# Nanobody mutations at a helix-and-loop site on a Spo0A homolog

The site on the stage 0 sporulation protein A (Spo0A) homolog from Lachnospiraceae mixes nonpolar leucine, proline and phenylalanine side chains with polar and charged ones. A binder has to cover the nonpolar surface without stripping water from polar groups and leaving them unpaired.

Target sequence: MKKILLIDDNINFLKPLSNLLQKNFDVYMATGVKEAIQILESIHIDMICSDYFMGDGTGLDIIKKVNSLNICIPFIILSGLEDPELIQEVESCHAIFLNKTNPELLSKLCTIGYSE

Starting nanobody: QVQLVESGGGVVQPGRSLRLSCAASGSISEIFSMGWYRQAPGKQRELVASILVGAGEINYADSVKGRFTISRDNSKNTMYLQMNSLKPEDTAVYYCYARIVFEEPGELAPAEPYWGQGTQVTVSS

Predicted starting complex, target first:
Amino acid sequence: MKKILLIDDNINFLKPLSNLLQKNFDVYMATGVKEAIQILESIHIDMICSDYFMGDGTGLDIIKKVNSLNICIPFIILSGLEDPELIQEVESCHAIFLNKTNPELLSKLCTIGYSE
Amino acid sequence: QVQLVESGGGVVQPGRSLRLSCAASGSISEIFSMGWYRQAPGKQRELVASILVGAGEINYADSVKGRFTISRDNSKNTMYLQMNSLKPEDTAVYYCYARIVFEEPGELAPAEPYWGQGTQVTVSS
């Protein structure tokens, strides 16, 4: 199974999402930017799915770090808000924006993770 | 198995209010998210309001902010959409959806979300 890294500082979102994805992915979890970077440096990850605002940084900080490590994998930013300025910023960094409440969230993540 | 039933739609004049209900029945142990989408004739289905149940996070489409309020009654597995100051552009079929994590404790729900049948809201003078 493909390895997905889920990054969110809210365990009440992170844990249920991990449960939903465990049928299709080998799921790794981080609660912030620092922990996410530690995982990326020690484990091969096929796909990243990150919240934007976290206590120790943003999803863009992780994108910048991933780029500096020459890691070329799908990067998804999840948000509960459909802010056009946030979406434009995320897409300008070549990441994919998805709404946390999208009813097709699971199928979209599977399509991204398993399409080459 | 989970079923969603919407109610509360109707025909109203501009500026009036409606309250939609979405009752979830069946085996439900943990809900990931619930929400309302709407579809006007000839248009794509669009988000109206949603709740991430575990996180408690609520989101509204910009076109309904300040007019619509989403809420839940956990004791009845029922979600509501209070729609105030209705406008003709709010005319649509309103669908509720729910994404379930567990139907029974430890039993993962199907991969697909559940959808209601839709309820018509018509705002016209």

Every effect described here rests on how a computer model rates the interface, so structures and outcomes alike are predicted, not measured. Each mutant is compared with the parent sequence, meaning the best design up to that point. Numbering runs sequentially along each chain and follows no antibody scheme.

## E30L

E30L, in CDR1, ranks lower than the parent sequence. The glutamate only grazes target P16, whereas leucine rests against it. Elsewhere, binder N59 no longer lies against target G80 and binder L108 leaves target N19, losses that may outweigh the new nonpolar contact.

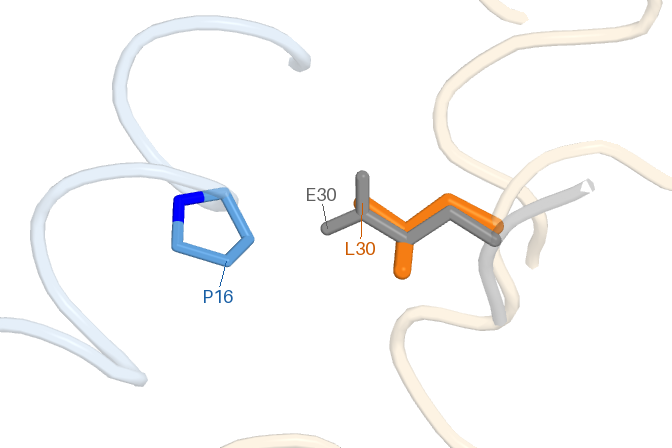
E30L beside target P16, with the old side chain gray, the new one orange and the target residue blue. Here and below, any dashes link polar atoms that lie close in one sampled model; only those that persist from model to model count as bonds in the text.

## I100V

Shortening this CDR3 side chain with I100V is predicted to weaken binding. Isoleucine and valine both make only marginal contact with target L20, so the contacts do not explain the loss.

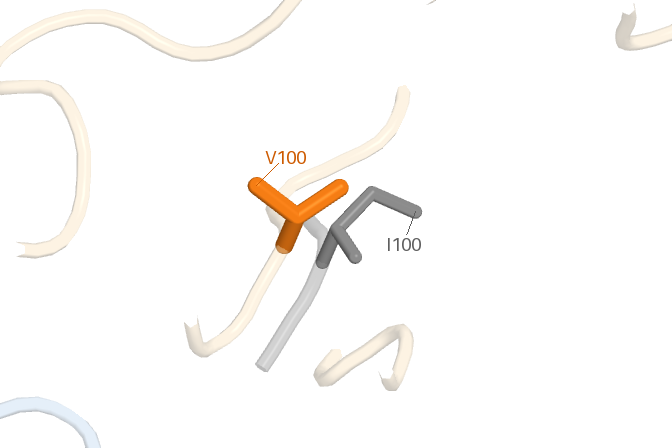
I100V, with no target residue near enough to be drawn.

## S33Y

S33Y is predicted to be severely damaging. The CDR1 serine lies just within reach of target T101, and with tyrosine the nanobody cannot be placed reliably. There may be too little room here for an aromatic ring.

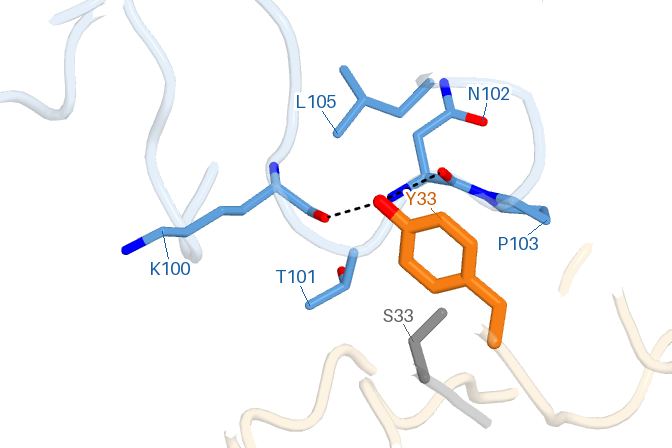
S33Y with target K100, T101, N102, P103 and L105.

## G54Y

The G54Y mutant ranks lower. The CDR2 glycine brushes target N12, while the mutant has no dependable modelled arrangement. Tyrosine's bulk is a possible cause.

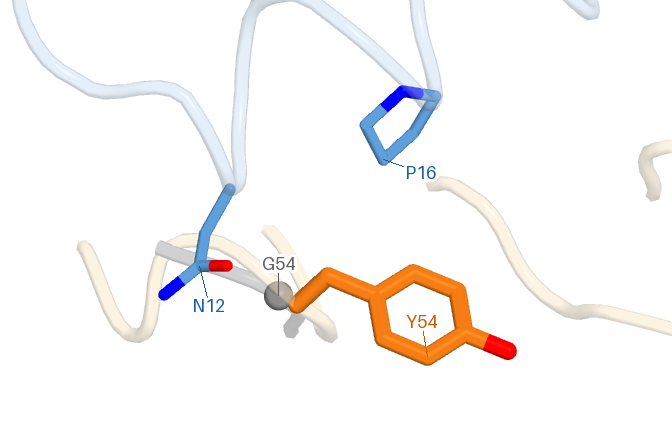
G54Y with target N12 and P16.

## Y97L

Y97L is predicted to weaken binding greatly. In CDR3, the tyrosine hydrogen-bonds to the backbone of target T101 and leans on target P103. Leucine has neither hydroxyl nor ring, which may be why the mutant's position on the target becomes uncertain.

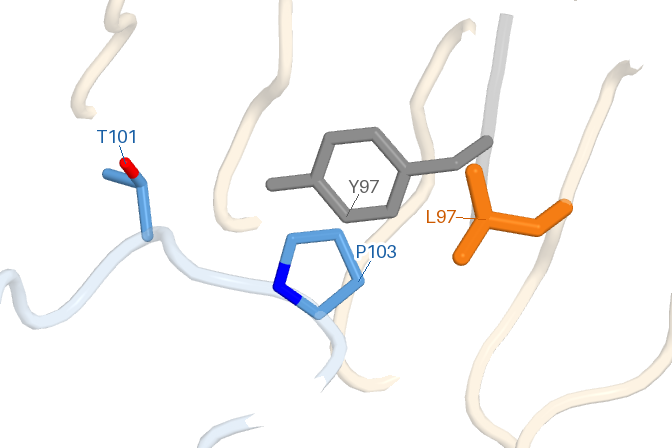
Y97L with target T101 and P103.

## V101I

V101I ranks higher and becomes the parent sequence. The CDR3 valine contacts target L20, whereas isoleucine, one carbon larger, meets P16 and N19 on the same helix. Binder A55 gains a backbone-to-backbone hydrogen bond with target N12, although binder S50 loses its hydrogen bond to target T101 and binder L108 leaves target N19. Broader coverage of the helix plausibly contributes to the gain.

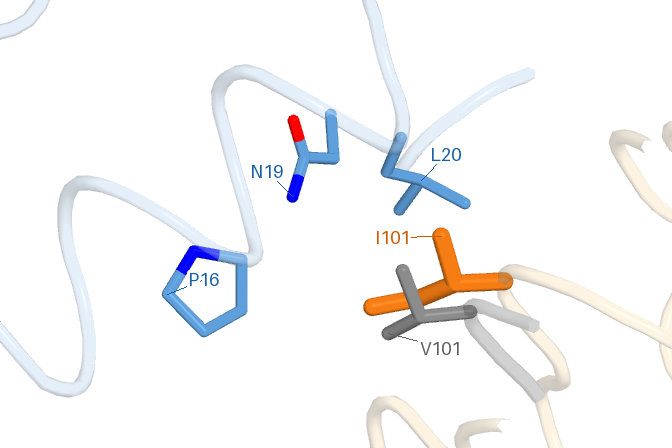
V101I with target P16, N19 and L20.

## L108I

L108I is predicted to be damaging. The CDR3 leucine lies against target K23, which isoleucine scarcely reaches, perhaps because branching nearer the backbone fits this spot poorly. Hydrogen bonds from binder S50 to target T101 and from binder N59 to the backbone of target G80 return but do not compensate.

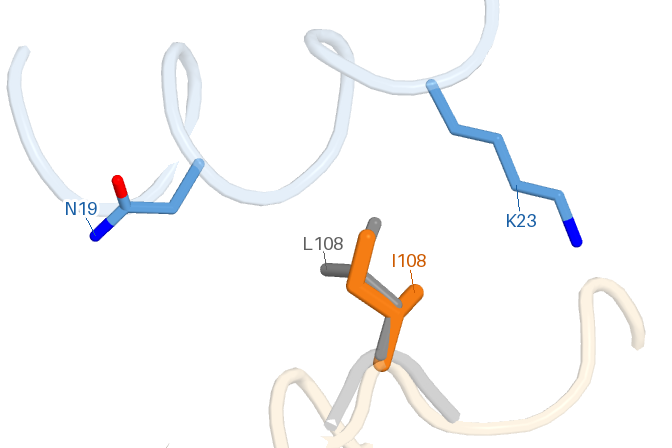
L108I with target N19 and K23.

## F32S

With F32S, the design ranks far lower. The CDR1 phenylalanine nestles among target F13, P16, L17, L20 and L105, and the serine mutant yields no trustworthy placement. A small polar side chain probably leaves this hydrophobic patch unfilled.

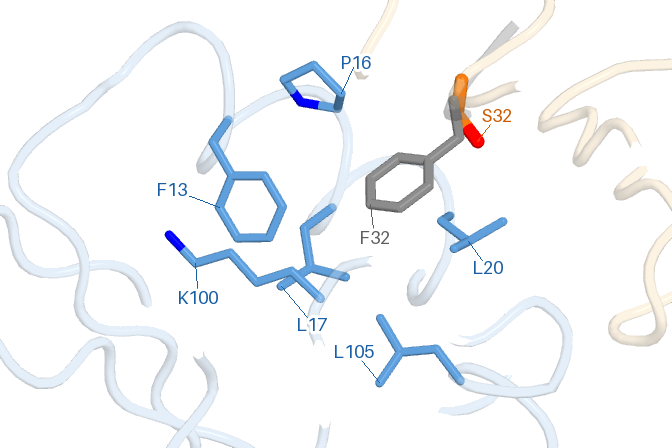
F32S, overlaid on the earlier design's pose, with target F13, P16, L17, L20, K100 and L105.

## L52F

A large loss of binding is predicted for L52F. Both CDR2 side chains contact target F13, K100 and T101, but in the mutant binder Y97 loses its hold on target T101 and P103. Binder L47 now meets target T101, and binder E57 forms a salt bridge with target K100. The larger ring may shift the nanobody, trading valuable contacts for less useful ones.

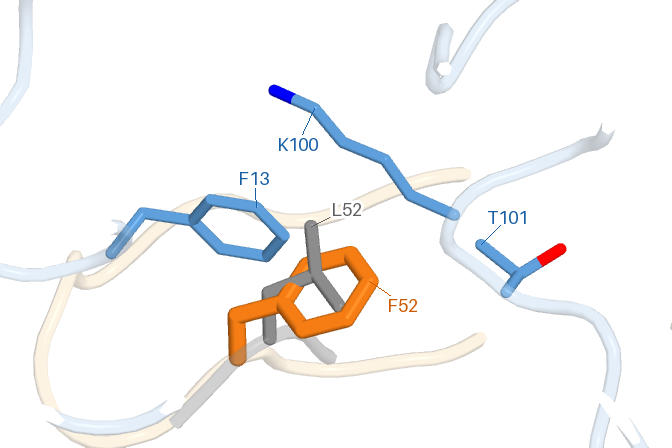
L52F with target F13, K100 and T101.

## L108P

L108P is predicted to be advantageous and joins V101I in the parent sequence. Proline keeps leucine's contact with target K23. Binder R99 loses its hydrogen bond to the backbone of target P103, and binder E112 approaches the similarly charged target E104, so the contacts offer no clear reason for the gain. Proline may restrain CDR3 in a suitable shape.

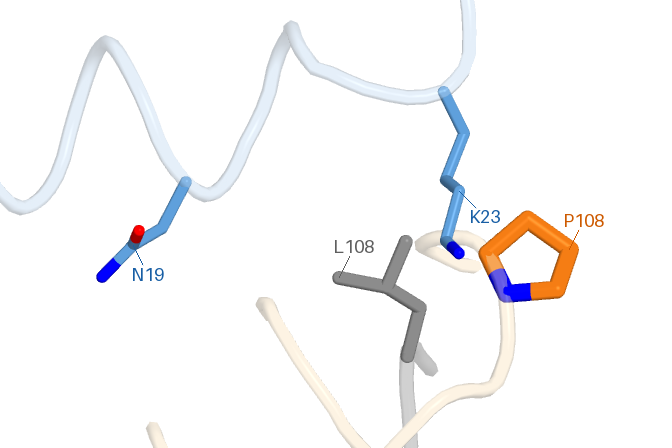
L108P with target N19 and K23.

## L52S

L52S ranks below the parent sequence. Leucine fits against target F13, K100 and T101, while serine only skims F13 and T101. Binder S33 settles against target T101, and binder F102 leaves target N19. Together with L52F, this suggests a preference for a medium-sized nonpolar side chain.

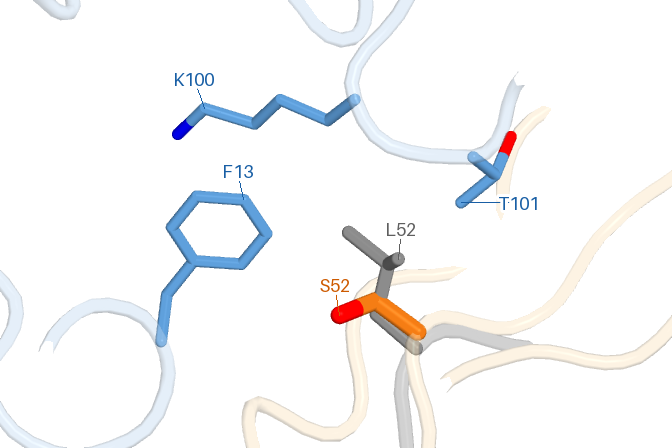
L52S with target F13, K100 and T101.

## G54N

G54N is predicted to be tolerated, ranking about level with the parent sequence, and is not carried forward. Glycine hardly engages target N12 and P16, whereas asparagine hydrogen-bonds to the N12 backbone and rests on P16. Binder E112 also moves away from target E104. Asparagine seems easier to accommodate than tyrosine, but its added contacts bring no evident benefit.

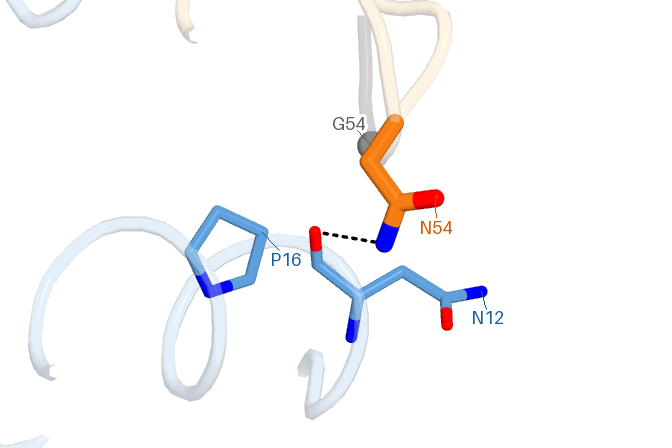
G54N with target N12 and P16.

## Y97D

Y97D ranks far lower. Aspartate loses tyrosine's hydrogen bond to target T101 and most of its contact with target P103. Binder F32 and P108 also part from target L105 and K23, respectively, although binder R99 regains its bond to the target P103 backbone. As with Y97L, a shorter, nonaromatic side chain appears unable to span the same gap.

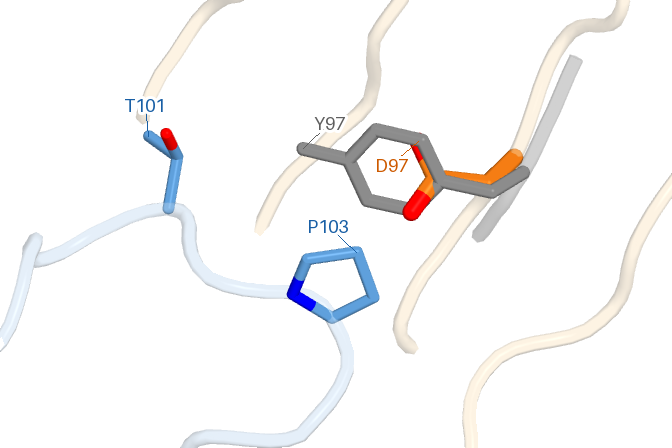
Y97D with target T101 and P103.

## I101M

I101M is predicted to weaken binding sharply. In the current parent sequence, isoleucine contacts target P16, N19 and L20, and methionine reaches the same residues. Binder F102 leaves target N19, while binder R99 recovers its bond to the target P103 backbone. These changes hardly explain so large a drop; flexible methionine may fit less snugly than branched isoleucine.

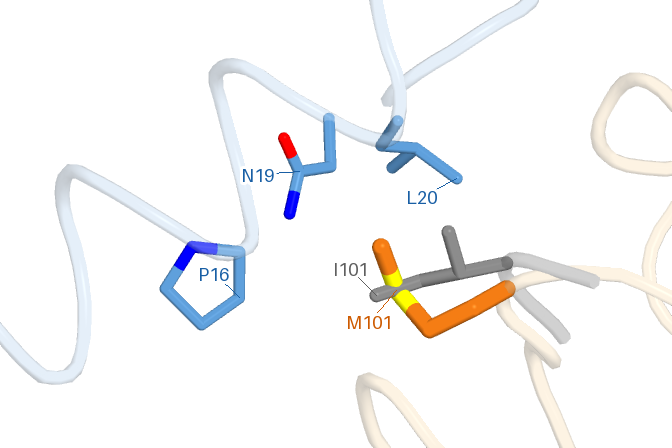
I101M with target P16, N19 and L20.

## S50W

The prediction for S50W is that it is highly damaging. The CDR2 serine sits directly against target T101, and the tryptophan mutant cannot be positioned with confidence. Crowding by the indole ring is a likely explanation.

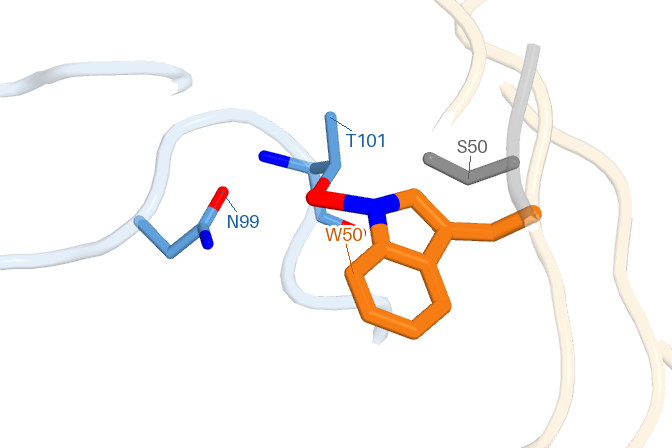
S50W with target N99 and T101.

## V101I/L108P and the preferences of the site

The best design is V101I/L108P. It ranks far higher than the starting nanobody, and its interface is predicted with moderate confidence.

Final sequence: QVQLVESGGGVVQPGRSLRLSCAASGSISEIFSMGWYRQAPGKQRELVASILVGAGEINYADSVKGRFTISRDNSKNTMYLQMNSLKPEDTAVYYCYARIIFEEPGEPAPAEPYWGQGTQVTVSS

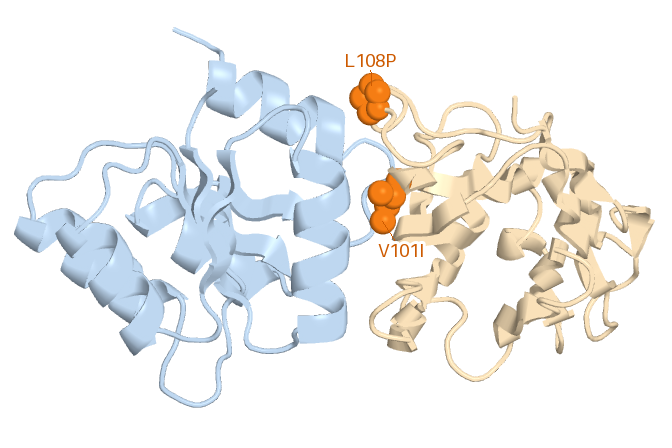
The final complex, with the target pale blue, the binder pale orange and the V101I/L108P side chains as orange spheres.

The predictions favor an interface built around two binder aromatics: F32 in the hydrophobic patch of target F13, P16, L17, L20 and L105, and Y97 linking the target T101 backbone to P103. They prefer leucine at binder position 52, against target F13, K100 and T101. In CDR3, isoleucine at 101 suits the target helix better than valine or methionine, and proline at 108 outranks leucine or isoleucine beside target K23.

They disfavor bulky aromatics at binder positions 33, 50 and 52, all near target T101, and at 54, where glycine or asparagine serves. Shortening binder I100 and replacing binder E30 with leucine are also unfavorable. At this site, side-chain size and shape appear to matter more to predicted binding than simply adding contacts.